# Reshaping a minibinder for a Chlorella DUF4219 protein

A phenylalanine projected from a target helix, between a partly polar stretch and a cluster of positive charges. This site belonged to a DUF4219 domain-containing protein from Chlorella variabilis, and the starting design was a 94-residue minibinder.

Target sequence, possibly one domain of the protein: MTTDGTSGISVERLDWNNYPAWAANMKFFLTTKKCWHMVIHTEPAANAEDRKADELALSYIGLCVKPVHQPTILRCTTSNQAWTTLQETFAAKTFARKLQLRRDLNSLKMC

Starting binder: SNKELEEFLEVLRIFVDKLKRGEIPSDEEVEEIIKENESKLSEEAERIIRDFFKKNKGKDSEDLLFNLFGLMAMIDYLKKGEISFEDVEVMLQE

In silico complex, binder last:
Amino acid sequence: MTTDGTSGISVERLDWNNYPAWAANMKFFLTTKKCWHMVIHTEPAANAEDRKADELALSYIGLCVKPVHQPTILRCTTSNQAWTTLQETFAAKTFARKLQLRRDLNSLKMC
Amino acid sequence: SNKELEEFLEVLRIFVDKLKRGEIPSDEEVEEIIKENESKLSEEAERIIRDFFKKNKGKDSEDLLFNLFGLMAMIDYLKKGEISFEDVEVMLQE
């Protein structure tokens, strides 16, 4: 069980094989921390309170990925940027894996 | 051509920007964006955009955005010559 500064709530750290479950759990987690609204906010934070919520969301995302993914998060300045960068990265990997499986199945087809 | 596929990706970025904000385009908004950008879109690209939103109807903005990034990855493979438009259509329906 991985705890990242929450009151008993844990989110498995993001790795190559768990993105859908991670994303769903992270959304619930960030909602309970009252900062999910900044993850889906594309404009610069309008006030100090929203800026703090954004920094908190970005920090939580960074704490909930395995070290191999942390450099990606550390280059981001907003939680929206971090979230959408992870989405894009893992969507591309999901497609690449799907394409490879189709090619492997076609090569094994003996009918 | 690669230029046509780059323009197609530019149009897909319009949808990316909306979905990042949590805005899910209606069927009417999808058609409006296609029409506004028809000079950048082949017939195949227009069909793919329509099929994408038809397949993904009812999904929330995060799921739509994830799947749209998947489509953009397919287009990158198209640019490399590794798959065809037919492959994109087939895989989109999965």

The binder's fourth helix made most of the contacts and, with the fifth, surrounded that phenylalanine, Phe95. Each variant was made from the best design so far. All structures and outcomes were computed, and nothing was measured in a laboratory.

1. Phe69→Tyr added a hydroxyl to a ring on binder helix 4 that lay against the target's Gln87 and Glu88. Predicted binding improved, and the substitution was carried forward. Tyrosine kept the same partners, while hydrogen bonds appeared from binder Lys20 to target Thr84 and from binder Glu62 to target Trp83 and Gln87. A more polar ring may have suited these polar neighbours.

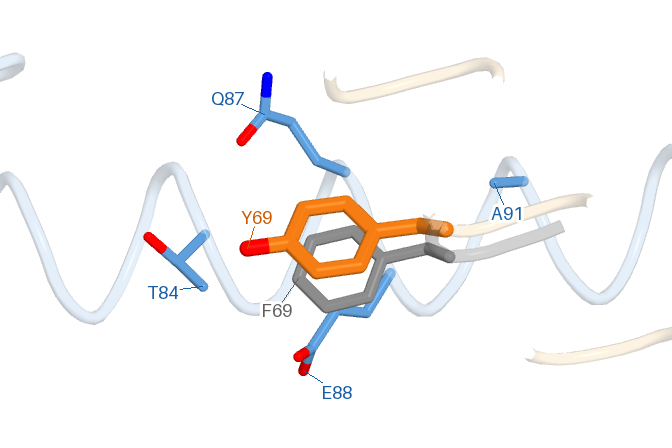
Phe69→Tyr, with the old side chain gray, the new one orange, and target Thr84, Gln87, Glu88 and Ala91 blue. The close-ups each come from a single predicted structure, whose polar contacts are dashed; the text follows the consensus of the predictions, so the two can differ.

2. Tyr69→Leu exchanged the ring resting on target Gln87 and Glu88 for a branched side chain. Predicted binding was much weaker. Leucine still reached both residues, but binder Lys20 lost its hydrogen bond to target Thr84. A broad, flat ring probably covered this surface better.

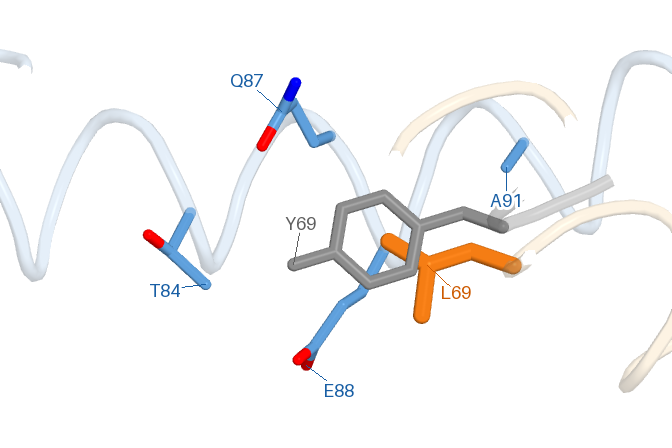
Tyr69→Leu beside target Thr84, Gln87, Glu88 and Ala91.

3. Lys20→His and Ala73→Gly came together. The lysine, on helix 1, had touched target Thr42 and hydrogen-bonded to Thr84, while the alanine, on helix 4, had met target Ala92. Predicted binding fell sharply. The binder could not be placed reliably, leaving no contacts to interpret. Histidine's shorter reach or glycine's tendency to loosen helices could have been responsible.

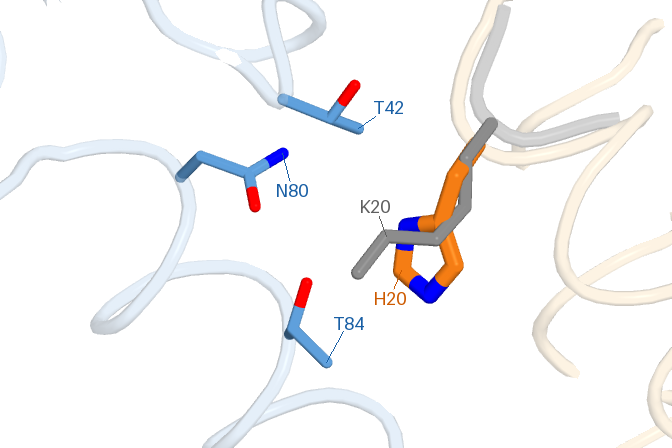
Lys20→His near target Thr42, Asn80 and Thr84.

4. Met74→Leu altered a helix 4 residue in contact with target Phe95. Predicted binding was essentially unchanged, so methionine stayed. Leucine also touched Phe95. Binder Phe66 and Val90 gained contact with target Thr94 and Arg102, respectively, while binder Tyr77 and Met91 lost Phe95, perhaps an even trade.

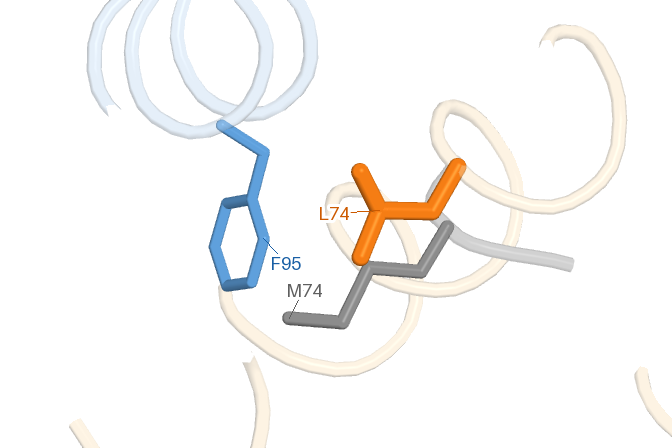
Met74→Leu next to target Phe95.

5. Glu62→Asn was paired with Met74→Ala, both on helix 4. The glutamate had hydrogen-bonded to target Trp83 and Gln87, and the methionine had leaned on target Phe95. With stronger predicted binding, this variant became the best design so far. Asn62 kept those bonds, adding contact with target Trp36 and a backbone hydrogen bond to Gln87, and Ala74 still touched Phe95. Binder Lys20 traded its hydrogen bond to target Thr84 for a backbone one to Asn80. A short, neutral amide may have fitted better beside the tryptophans, though neither substitution was tested alone.

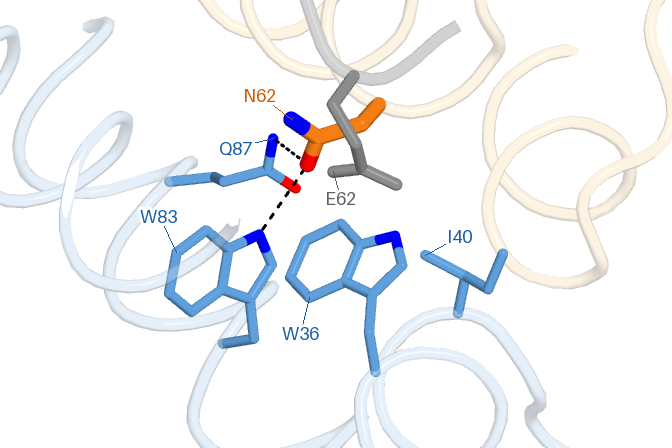
Glu62→Asn among target Trp36, Ile40, Trp83 and Gln87.

6. Lys3→Glu reversed a charge on helix 1, at a position with no lasting target contact. Predicted binding stayed about level, and the substitution was not kept. Glutamate found no steady partner either, probably because it lay too far from the interface.

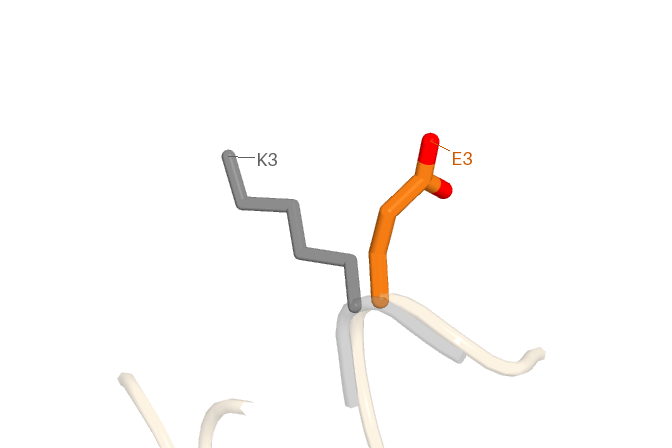
Lys3→Glu, with no target residue near enough to draw.

7. Phe66→Glu put an acid in place of a helix 4 ring nestled among target Tyr19, Gln87, Phe90 and Ala91. The result was a large reduction in predicted binding. Glutamate touched Tyr19 and hydrogen-bonded to Gln87, but lost Phe90 and Ala91. The new bond probably could not repay the cost of putting a charge in this largely hydrophobic pocket.

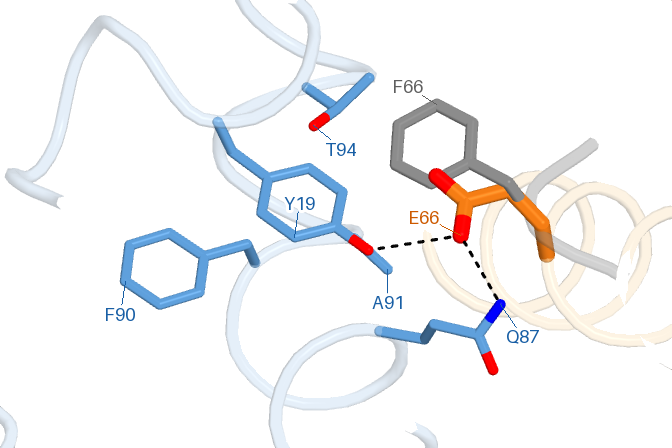
Phe66→Glu among target Tyr19, Gln87, Phe90, Ala91 and Thr94.

8. Asp63→Met on helix 4 accompanied Val90→Arg on helix 5. The aspartate had no regular target partner, and the valine only grazed target Arg102. Predicted binding was reduced. Met63 reached target Tyr19 and Pro20, but Arg90 brought its positive charge close to Arg102, and binder Asp60 lost its salt bridge to target Lys27. Repulsion may have outweighed the added packing, although the two effects were not separated.

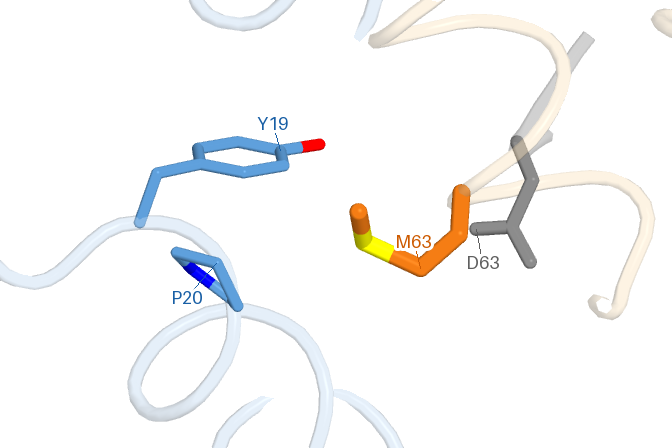
Asp63→Met beside target Tyr19 and Pro20.

9. Leu65→Tyr enlarged a helix 4 side chain that sat against target Thr84 and Gln87. Binding was predicted to be weaker. Tyrosine kept both contacts and hydrogen-bonded to target Glu88, yet binder Lys20 lost target Asn80 and Thr84, and binder Asn62 lost target Trp36. The bulkier ring may have displaced its neighbours.

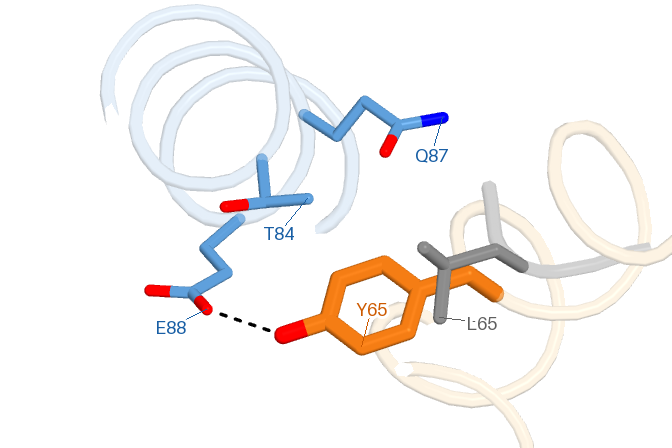
Leu65→Tyr against target Thr84, Gln87 and Glu88.

10. Ala73→Val added bulk where helix 4 met target Ala92 and Phe95. Predicted binding dropped steeply, and no dependable arrangement of the complex emerged. The helices probably approached too closely here for a branched side chain, and valine also favors helices less than alanine does.

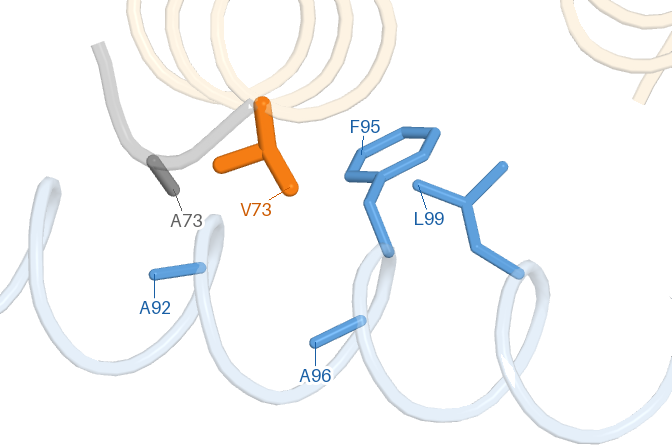
Ala73→Val facing target Ala92, Phe95, Ala96 and Leu99.

11. Lys59→Ile and Glu82→Lys changed two binder loop residues. Lys59 had made no consistent target contact, whereas Glu82 had formed a salt bridge with target Arg103. The pair weakened predicted binding. Ile59 remained unengaged, Lys82 made only a backbone hydrogen bond to Arg103, and binder Glu94 lost its salt bridge to target Arg102. Poorer charge pairing was the likelier cause, though Ile59 could have contributed.

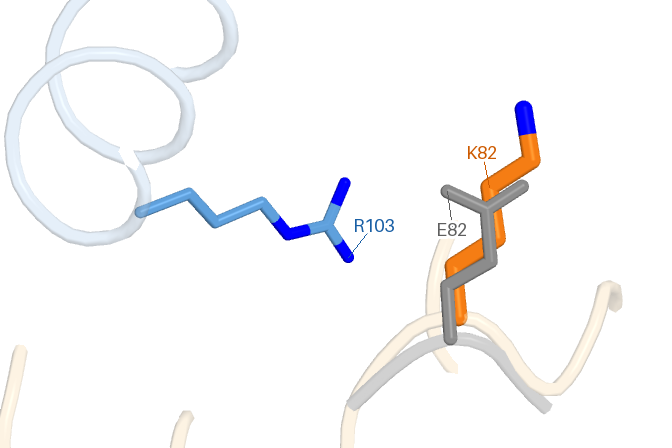
Glu82→Lys near target Arg103.

12. Tyr69→Ala and Ala74→Leu shrank the side chain lying on target Gln87 and Glu88 and enlarged the one on target Phe95. Predicted binding was greatly reduced, and the binder's position became uncertain. Leucine at 74 had been tolerated in variant 4, so suspicion fell on the missing ring, without proof.

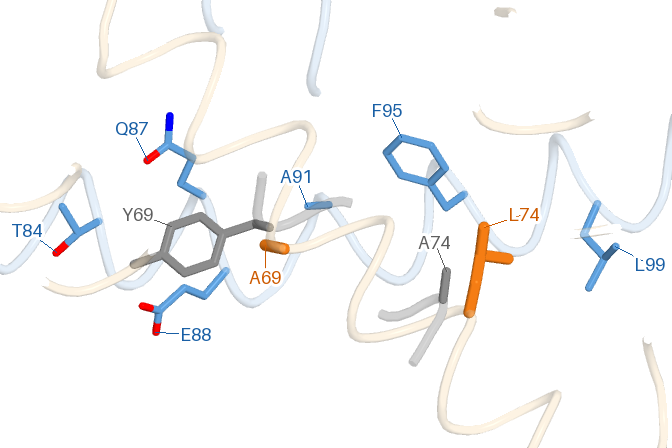
Tyr69→Ala and Ala74→Leu with target Thr84, Gln87, Glu88, Ala91, Phe95 and Leu99.

13. Phe66→Met was combined with Ala74→Tyr. The phenylalanine had contacted target Tyr19, Gln87, Phe90 and Ala91, and the alanine target Phe95. Far weaker predicted binding followed, with no trustworthy structure to explain it. Methionine may have filled the pocket poorly, or tyrosine may have crowded Phe95.

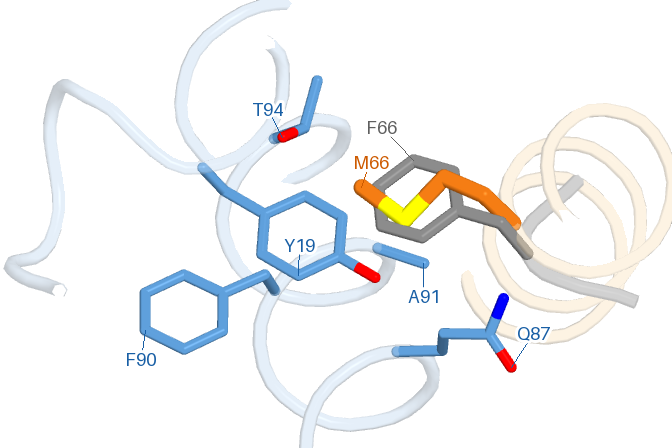
Phe66→Met among target Tyr19, Gln87, Phe90, Ala91 and Thr94.

14. Asn62→Tyr and Gly70→Gln enlarged two helix 4 residues. The asparagine had touched target Trp36 and hydrogen-bonded to Trp83 and Gln87, while the glycine just brushed target Ala91 and Phe95. Predicted binding declined greatly. Tyr62 lay against target Trp36, Ile40 and Trp83 but kept only the backbone bond to Gln87. Gln70 reached target Ala91 and Thr94 and hydrogen-bonded to Lys98. Lost side-chain bonds at 62 or crowding at 70 may have outweighed these additions.

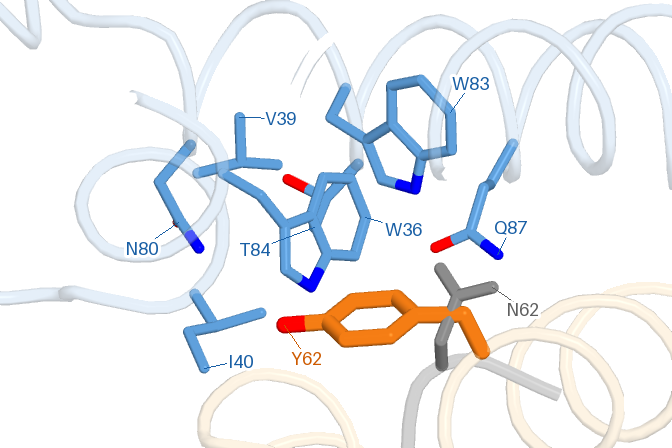
Asn62→Tyr with target residues including Trp36, Ile40, Trp83 and Gln87.

15. Asn62→Leu and Ala73→Tyr replaced the amide beside target Trp36, Trp83 and Gln87 and the methyl group against target Ala92 and Phe95. This variant was predicted to bind much more weakly, and its placement was unreliable. Leucine's side chain could form no hydrogen bonds, and tyrosine probably needed too much room, so either might have been the cause.

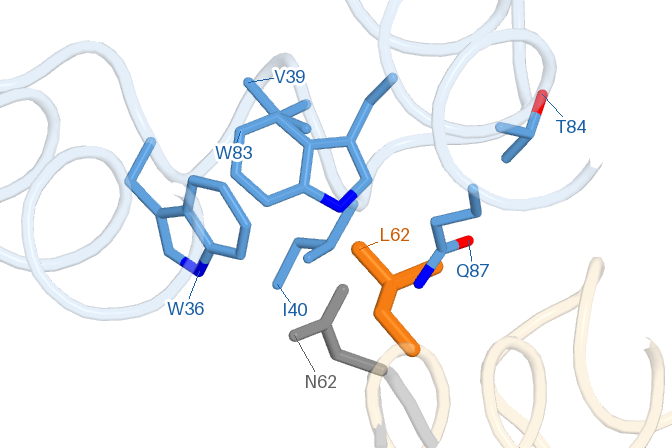
Asn62→Leu with target residues including Trp36, Ile40, Trp83 and Gln87.

16. Glu82→Tyr changed the loop residue that formed a salt bridge with target Arg103. Predicted binding was far weaker. Tyrosine scarcely reached the arginine, and farther off, binder Lys20 and Leu65 lost contacts with target Asn80 and Thr84, respectively. Together with variant 11, this suggested that a negative charge mattered here.

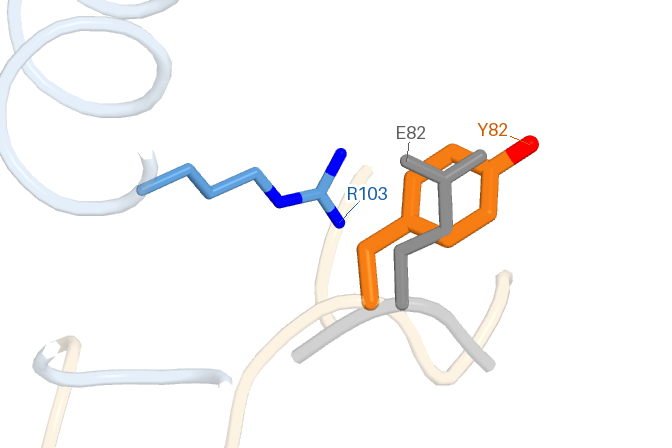
Glu82→Tyr near target Arg103.

The best design overall was variant 5, carrying Glu62→Asn, Phe69→Tyr and Met74→Ala. Its predicted binding was much stronger than the starting design's, and its interface was modelled with confidence.

Final binder: SNKELEEFLEVLRIFVDKLKRGEIPSDEEVEEIIKENESKLSEEAERIIRDFFKKNKGKDSNDLLFNLYGLMAAIDYLKKGEISFEDVEVMLQE

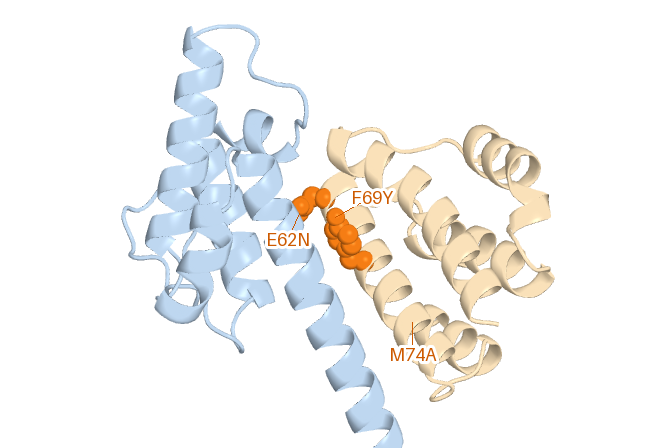
The final complex, with the target pale blue, the binder pale orange and the side chains that differ from the start as orange spheres.

The predictions favored an interface carried by binder helix 4, with phenylalanine at 66 in the pocket by target Tyr19 and Phe90, tyrosine at 69 across target Gln87 and Glu88, and alanine at 73 against target Ala92 and Phe95. Less directly, paired substitutions supported a compact hydrogen-bonding residue at 62 and glycine at 70. Position 74 accepted methionine, leucine or alanine. Binder Tyr77, Ile83 and Met91, never varied, covered the hydrophobic patch at target Phe95 and Leu99. At the edges, binder Asp60, Glu82 and Glu94 paired with target Lys27, Arg103 and Arg102, respectively, though only Glu82 was tested.

The predictions argued against removing the rings at binder positions 66 and 69, adding bulk at 65 or 73, dropping the acid at 82, and probably placing positive charge near the target's arginines. They favored preserving the close fit and charge pairing over gaining new contacts at their expense.